The binder covers a largely helical surface of a 4'-phosphopantetheinyl transferase superfamily protein from Mycoplasmatota, where lysines and glutamates lie among aromatic and aliphatic side chains.

Target sequence: MIGIDITKIKRFRNLKAKVIEKILHLEEFEEFQKLQKKDKPQFLATRWALKEAIFKCDNKFINFKKVRINKDPSGRYIFENFNLSTSNDCGLVVAVAEK

Starting antibody Fv: VH: EVQLVESGGGLVQPGGSLRLSCAASGFTFSDFEMNWVRQAPGKGLEWVGEISPKKDGGTTHYAESVKGRFTISRDDSKNSLYLQMNSLKTEDTAVYYCARGVSATYGSSESEKKEGPWGQGTTVTVSS VL: DIVMTQTPLSLSVTPGQPASISCKSSQSGSELVRLLKVNWVLQKPGQSPQRLIYETSNRSSGVPDRFSGSGSGTDFTLKISRVEAEDVGVYYCMQDLLNPTFGQGTKLEIK

Structure prediction before any mutation:
Amino acid sequence: MIGIDITKIKRFRNLKAKVIEKILHLEEFEEFQKLQKKDKPQFLATRWALKEAIFKCDNKFINFKKVRINKDPSGRYIFENFNLSTSNDCGLVVAVAEK
Amino acid sequence: EVQLVESGGGLVQPGGSLRLSCAASGFTFSDFEMNWVRQAPGKGLEWVGEISPKKDGGTTHYAESVKGRFTISRDDSKNSLYLQMNSLKTEDTAVYYCARGVSATYGSSESEKKEGPWGQGTTVTVSS
Amino acid sequence: DIVMTQTPLSLSVTPGQPASISCKSSQSGSELVRLLKVNWVLQKPGQSPQRLIYETSNRSSGVPDRFSGSGSGTDFTLKISRVEAEDVGVYYCMQDLLNPTFGQGTKLEIK
């Protein structure tokens, strides 16, 4: 099963904290708070796209705040047994999840 | 028992200023988003603005009708919410309520019980 | 801003009969609309507003189980299974996904 999502980074500028808390797991939110302001929209967009792709791959992951996505030392995204990949260019983020 | 008590309303001329206060008790004030909502005489409810918990950045947002004139602040050590109103207009005449918003709590929203008290309101009249 | 539209704006109900109030949001095309949830607020005559329902379907503490909320996407509903005299007042739906906005209100009266 494969899921894909694409989103615009600019949609994630100036979101309220209460909206961000519906998207990010607590540990992701702690990571997010340490970022420089200029990097925050891309972080949110990437996590949104990954979680949408994961949801499209397996619908049980509908509650995004309960999905904790990590990175390994090489920078690859990790969540359970999914194969995850992202790319960004021209203000867009694309994410793919495969299970 | 969650309680919110607004104060500081009164009669003021157009162009004047007024500062409203809201004293909170019965909950961990610092964990919650706080809101100001107003109701003009005979009209519906209108959101005025919000302030997030400091752990979420302490950010404020305002309705377009008050942006640039009103300032929301909070003092978590005093469990108090404030609304500074400047350059008041007759359209600002209303009862002003403070209201508790959402908690900045992760992990257990399905078990979270929210008591959503509104205060009793404080009346602001802007009239020549 | 998200516009919340309530129907009907006025409702006259015989005691013991059901009532239903609809609330629709203007934000059908936003990617984030799946996060949209509504609160329902009642303002009884001469009183401050009180929250009945939060996050679409959860009753606030002390709210009778004859009140129920449902909906998703852009369409939300408040139902009262058996209207009682104490239910008189104005009902507002409200979203807080973006800057909070209220519906116009629905005045409930006893016939």

Numbering runs sequentially along each chain and follows no antibody scheme. Binder residues are marked heavy-chain or light-chain, and all others belong to the target. Nothing here is measured: both the structures and the changes in binding come from a computational model. Each trial is compared with the template, the best design so far.

Problem: Light-chain Leu32 rests against the target's Trp48. What does L32F do?

Solution: The modelled interface improves, and this variant becomes the template. The phenylalanine keeps Trp48 and adds Phe12 and Leu15, so the larger ring probably fills this hydrophobic patch more completely.

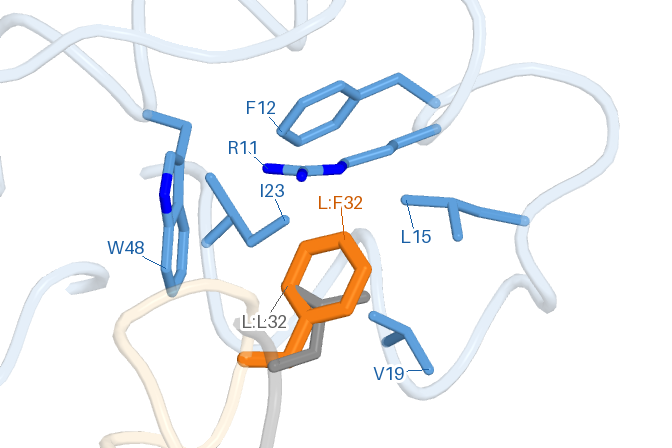
Light-chain L32F, with the old side chain gray, the new one orange, and target Arg11, Phe12, Leu15, Val19, Ile23 and Trp48 blue. Here and below, any dashes link polar atoms that lie close in one sampled model; the text counts only contacts that most of the models share.

Problem: Heavy-chain Ala104 grazes Glu21, and light-chain Leu98 grazes Lys16. How does heavy-chain A104P + light-chain L98F fare?

Solution: The pair is predicted to bind more tightly, and both mutations are kept. The proline finds no steady contact, while the phenylalanine only brushes Lys16 and Lys18. Heavy-chain Tyr106 moves its hydrogen bond from the backbone of Leu26 to that of Glu21. Proline may stiffen CDR-H3, but neither mutation can be credited alone.

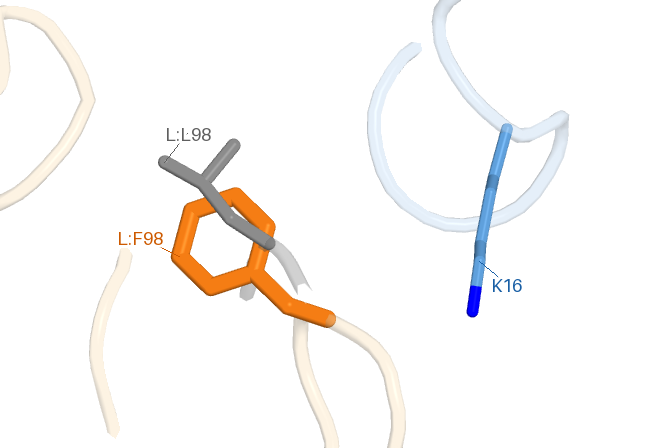
Light-chain L98F beside target Lys16.

Problem: Heavy-chain Glu33, in CDR-H1, forms a salt bridge with Lys18. What follows from E33Y?

Solution: Predicted binding is much tighter, and the mutation joins the template. Tyrosine lies against Lys18 and hydrogen-bonds to the backbone of Ala17, which heavy-chain Pro104 now also touches. Since heavy-chain Glu50 already pairs with Lys18, a ring along the lysine's carbon chain may be worth more than a second charge.

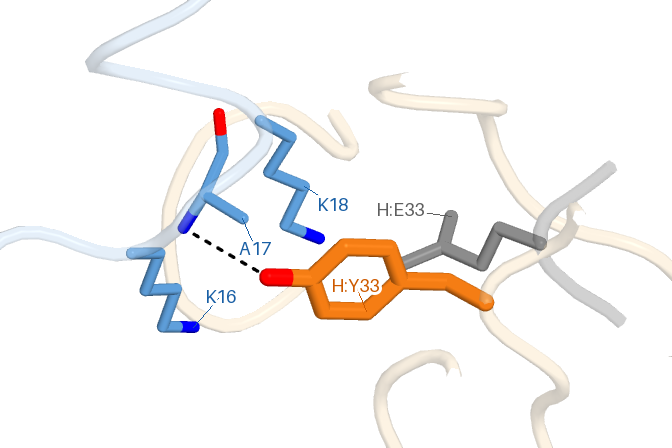
Heavy-chain E33Y with target Lys16, Ala17 and Lys18.

Problem: Heavy-chain Pro104 now sits against Ala17 and Lys18. What happens with P104L?

Solution: The modelled interface deteriorates, so proline stays. Leucine touches the same residues, but heavy-chain Tyr106 loses its packing against Leu24 and His25. Proline may help by shaping the loop that presents this tyrosine.

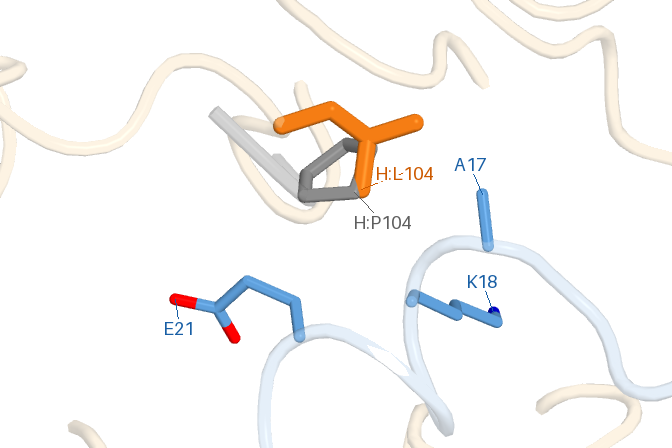
Heavy-chain P104L with target Ala17, Lys18 and Glu21.

Problem: Heavy-chain Tyr106 contacts Glu21, Leu24, His25, Leu26, Phe29 and Lys65, and hydrogen-bonds to the Leu24 backbone. What is the effect of Y106D?

Solution: This variant is predicted to bind far more weakly. Aspartate retains only Leu26. A short, charged side chain seems unable to span this broad, partly hydrophobic surface.

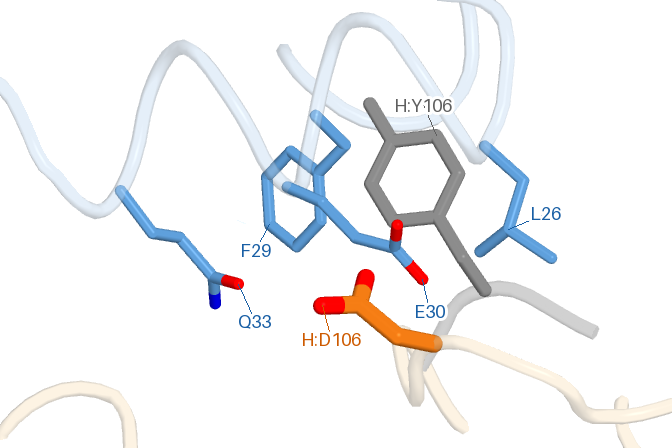
Heavy-chain Y106D, the old binder overlaid on the new pose, with target Leu26, Phe29, Glu30 and Gln33.

Problem: Heavy-chain Tyr106 spans the patch around Leu24, and light-chain Phe98 touches Val19 in the template. What about heavy-chain Y106T + light-chain F98L?

Solution: The modelled interface deteriorates sharply. Threonine scarcely reaches Leu26, and leucine only skims Lys16 and Lys18. Lost aromatic packing is a likely cause, though the trial does not separate the two sites.

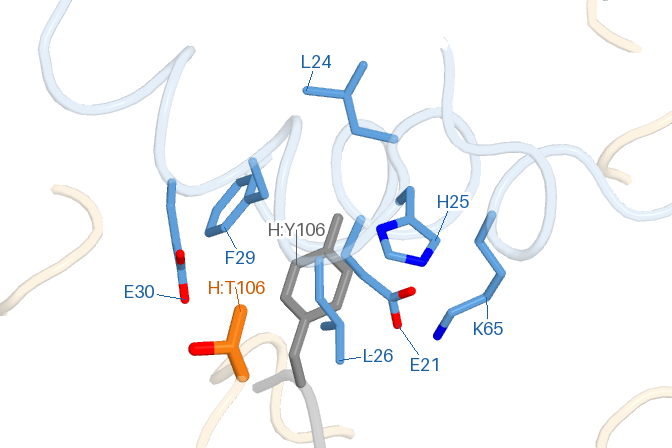
Heavy-chain Y106T with target Glu21, Leu24, His25, Leu26, Phe29, Glu30 and Lys65.

Problem: Heavy-chain Tyr33 hydrogen-bonds to the Ala17 backbone, and light-chain Asn99 to Lys16. How does heavy-chain Y33F + light-chain N99Y compare?

Solution: Much weaker binding is predicted. Phenylalanine lies against Lys16 and Lys18, while the new tyrosine hardly meets Lys18. Both hydrogen bonds disappear, and either loss could contribute.

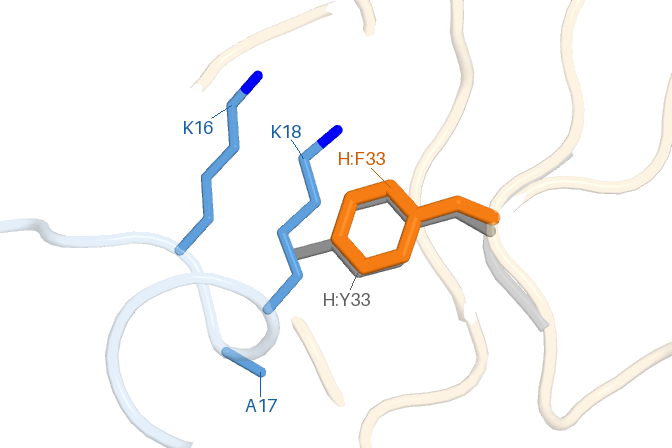
Heavy-chain Y33F with target Lys16, Ala17 and Lys18.

Problem: Heavy-chain Ser108 and Lys113, in CDR-H3, have no lasting target contact. What does S108V + K113Y do?

Solution: Predicted binding is essentially unchanged, and the template stands. Neither new side chain engages the target, which probably explains the tolerance.

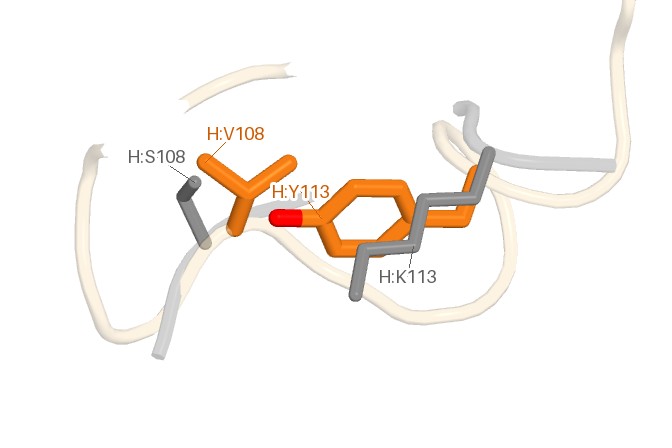
Heavy-chain S108V + K113Y, with no target residue near enough to draw.

Problem: Heavy-chain Tyr106 hydrogen-bonds to the Leu24 backbone, and light-chain Asn99 to Lys16. What comes of heavy-chain Y106W + light-chain N99F?

Solution: The pair is predicted to bind far more weakly. Tryptophan covers Ile20, Glu21, Leu24, Leu26 and Phe29, and phenylalanine just brushes Lys18. Neither keeps its predecessor's hydrogen bond, suggesting that bulk does not compensate, though each mutation's share is unknown.

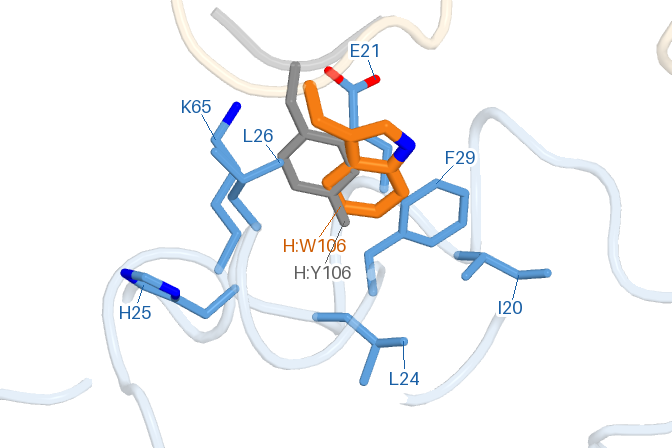
Heavy-chain Y106W with target Ile20, Glu21, Leu24, His25, Leu26, Phe29 and Lys65.

Problem: Heavy-chain Pro104 touches Ala17 and Lys18, and light-chain Asp96 makes a backbone hydrogen bond to Lys18. How does heavy-chain P104L + light-chain D96E fare?

Solution: The modelled interface deteriorates, as with P104L alone. Both positions keep their contacts, but heavy-chain Tyr106 again loses packing against Leu24. The longer acid brings no evident rescue.

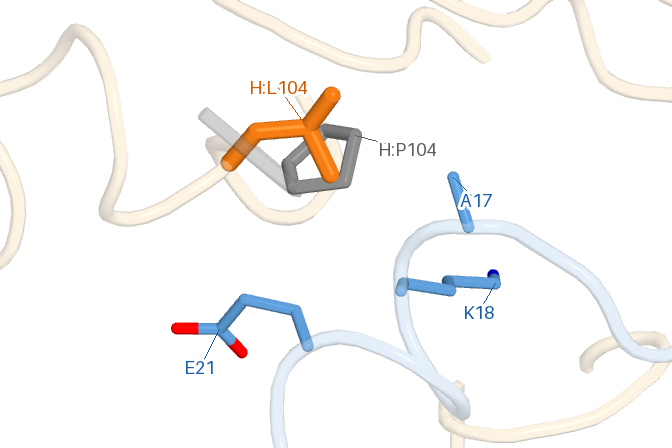
Heavy-chain P104L near target Ala17, Lys18 and Glu21.

Problem: Heavy-chain Tyr33 engages Ala17 and Lys18. What happens with Y33S?

Solution: Predicted binding weakens greatly. Serine has a hydroxyl but appears too short to reach the target. The salt bridge from heavy-chain Glu50 to Lys18 also goes, as do neighbouring contacts with Ala17, so the ring may support the whole cluster.

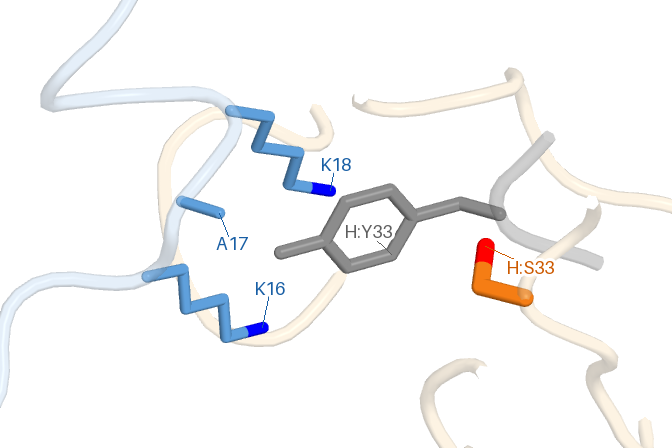
Heavy-chain Y33S with target Lys16, Ala17 and Lys18.

Problem: Heavy-chain Tyr33 lies along Lys18, and light-chain Leu97 against Val19 and Lys22. What does heavy-chain Y33V + light-chain L97D do?

Solution: The variant is predicted to bind far more weakly. Its placement on the target is too uncertain for contacts to be read. Removing the ring and putting a charge beside Val19 are both plausible costs.

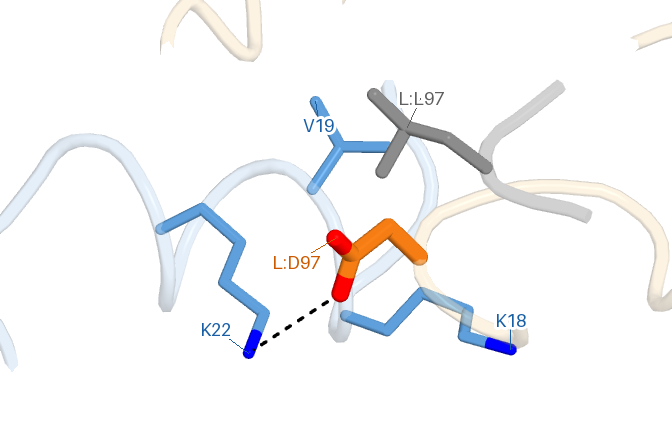
Light-chain L97D with target Lys18, Val19 and Lys22.

Problem: Heavy-chain Tyr106 counts the hydrophobic Leu24, Leu26 and Phe29 among its partners. How does Y106L compare?

Solution: The modelled interface deteriorates. Leucine holds no steady contact, suggesting that hydrophobicity alone is insufficient here. The contacts do not explain why it costs less than aspartate.

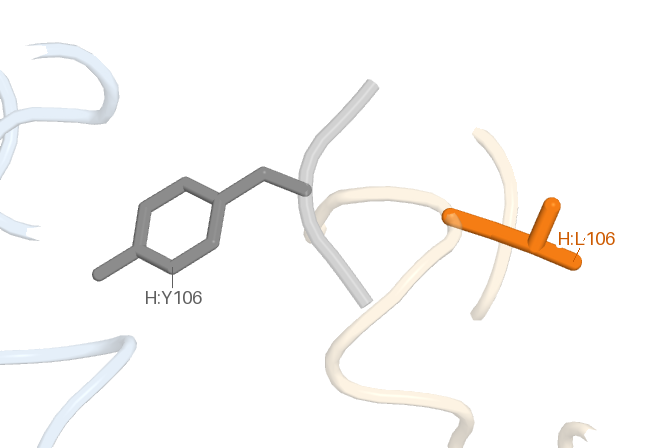
Heavy-chain Y106L, the old binder overlaid on the new pose, with no target residue close enough to show.

Problem: Heavy-chain Tyr33 and Val102 both lean on Lys18. What follows from Y33D + V102Q?

Solution: A large loss of binding is predicted. Aspartate forms a salt bridge with Lys18 and glutamine hydrogen-bonds to Lys22, but the bond to Ala17 is gone. This fits the earlier preference for tyrosine over an acid, although the glutamine may share responsibility.

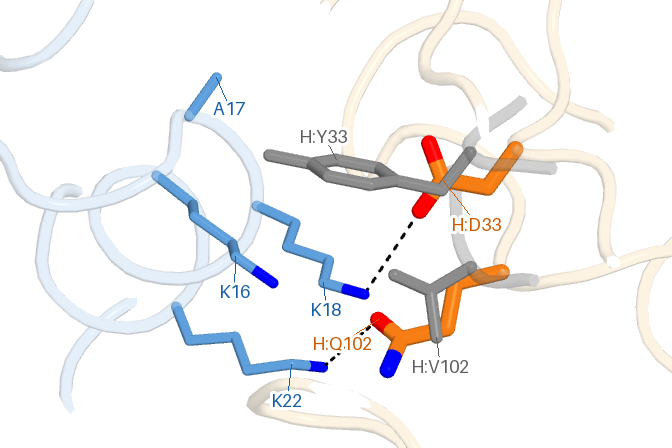
Heavy-chain Y33D + V102Q with target Lys16, Ala17, Lys18 and Lys22.

Problem: Light-chain Glu31, in CDR-L1, hydrogen-bonds to Thr7 and Trp48 and forms a salt bridge with Arg11. What is the effect of E31T?

Solution: The modelled interface deteriorates markedly. Threonine touches Arg11 and Trp48 and hydrogen-bonds to the arginine. It probably lacks the reach and charge to hold all three polar partners.

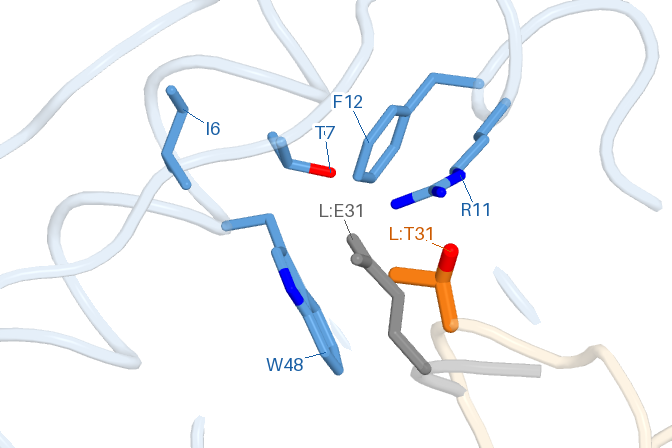
Light-chain E31T with target Ile6, Thr7, Arg11, Phe12 and Trp48.

Problem: Light-chain Leu35 sits among Lys22, Ile23 and Trp48. What does L35I do?

Solution: The design is predicted to bind much more weakly. The binder shifts, isoleucine meets Ile62 and Asn63 instead, and heavy-chain Tyr106 loses Glu21 and Leu24. Branching nearer the backbone may fit the original site poorly.

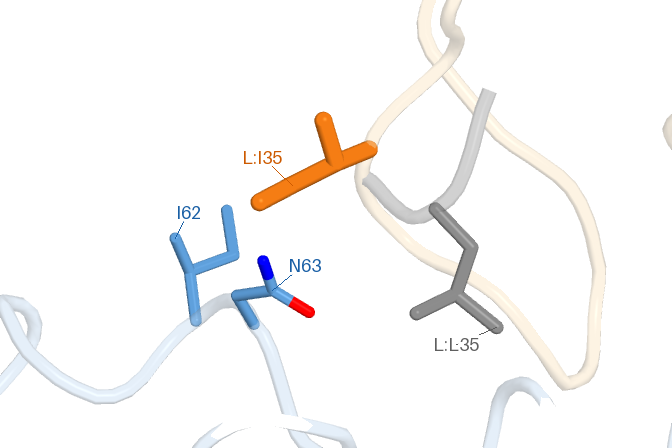
Light-chain L35I, the old binder overlaid on the new pose, with target Ile62 and Asn63.

Problem: Light-chain Asn99, in CDR-L3, hydrogen-bonds to Lys16. How does N99Y fare alone?

Solution: Weaker binding is predicted. Tyrosine only grazes Lys16 and Lys18, and heavy-chain His61 loses Lys16, so a compact polar group seems to fit better. The drop is smaller than with heavy-chain Y33F included, suggesting that the heavy-chain Tyr33 hydroxyl matters too.

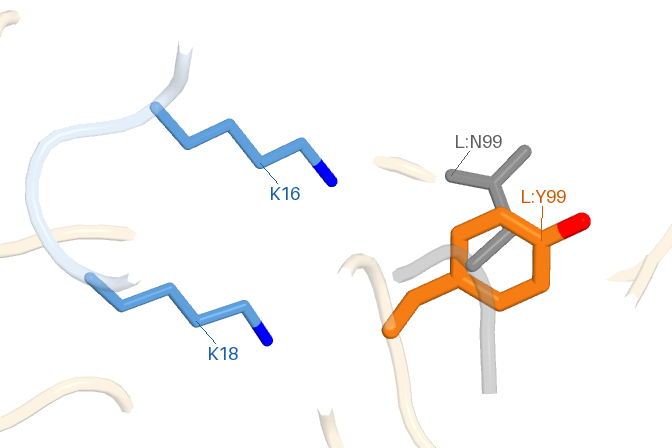
Light-chain N99Y with target Lys16 and Lys18.

The best design of the series carries heavy-chain E33Y + A104P and light-chain L32F + L98F. Its interface is modelled with confidence, and it is predicted to bind far more tightly than the start.

Final sequence: VH: EVQLVESGGGLVQPGGSLRLSCAASGFTFSDFYMNWVRQAPGKGLEWVGEISPKKDGGTTHYAESVKGRFTISRDDSKNSLYLQMNSLKTEDTAVYYCARGVSPTYGSSESEKKEGPWGQGTTVTVSS VL: DIVMTQTPLSLSVTPGQPASISCKSSQSGSEFVRLLKVNWVLQKPGQSPQRLIYETSNRSSGVPDRFSGSGSGTDFTLKISRVEAEDVGVYYCMQDLFNPTFGQGTKLEIK

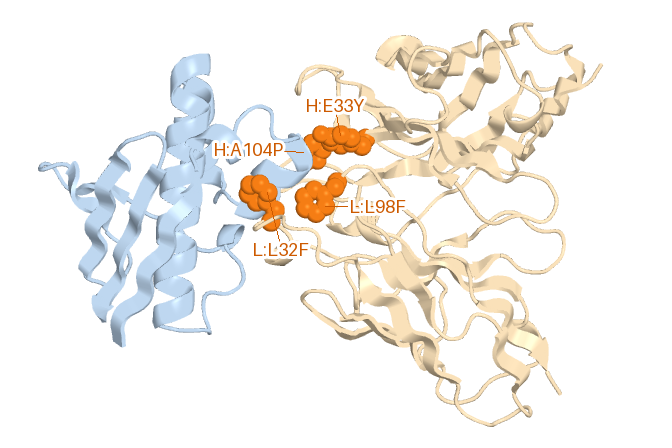
The whole final complex, with the target pale blue, the binder pale orange, and side chains that differ from the start as orange spheres.

The predictions favor aromatic side chains at three sites: heavy-chain Tyr33 against Ala17 and Lys18, heavy-chain Tyr106 across the patch around Leu24, and light-chain Phe32 among Phe12, Leu15, Ile23 and Trp48. Both tyrosines combine ring packing with a hydrogen bond to the target's backbone. Around them, the favored choices are a long acid at light-chain 31, leucine at light-chain 35, a small amide at light-chain 99 and proline at heavy-chain 104. Salt bridges from heavy-chain Glu50 to Lys16 and Lys18, light-chain Arg34 to Glu52, and light-chain Glu55 to Lys22 complete the modelled interface, though no trial mutates them.

The predictions argue against shrinking either tyrosine, choosing an acid at heavy-chain 33 merely because lysines are near, trading hydrogen bonds for bulk, and treating isoleucine as interchangeable with leucine at light-chain 35.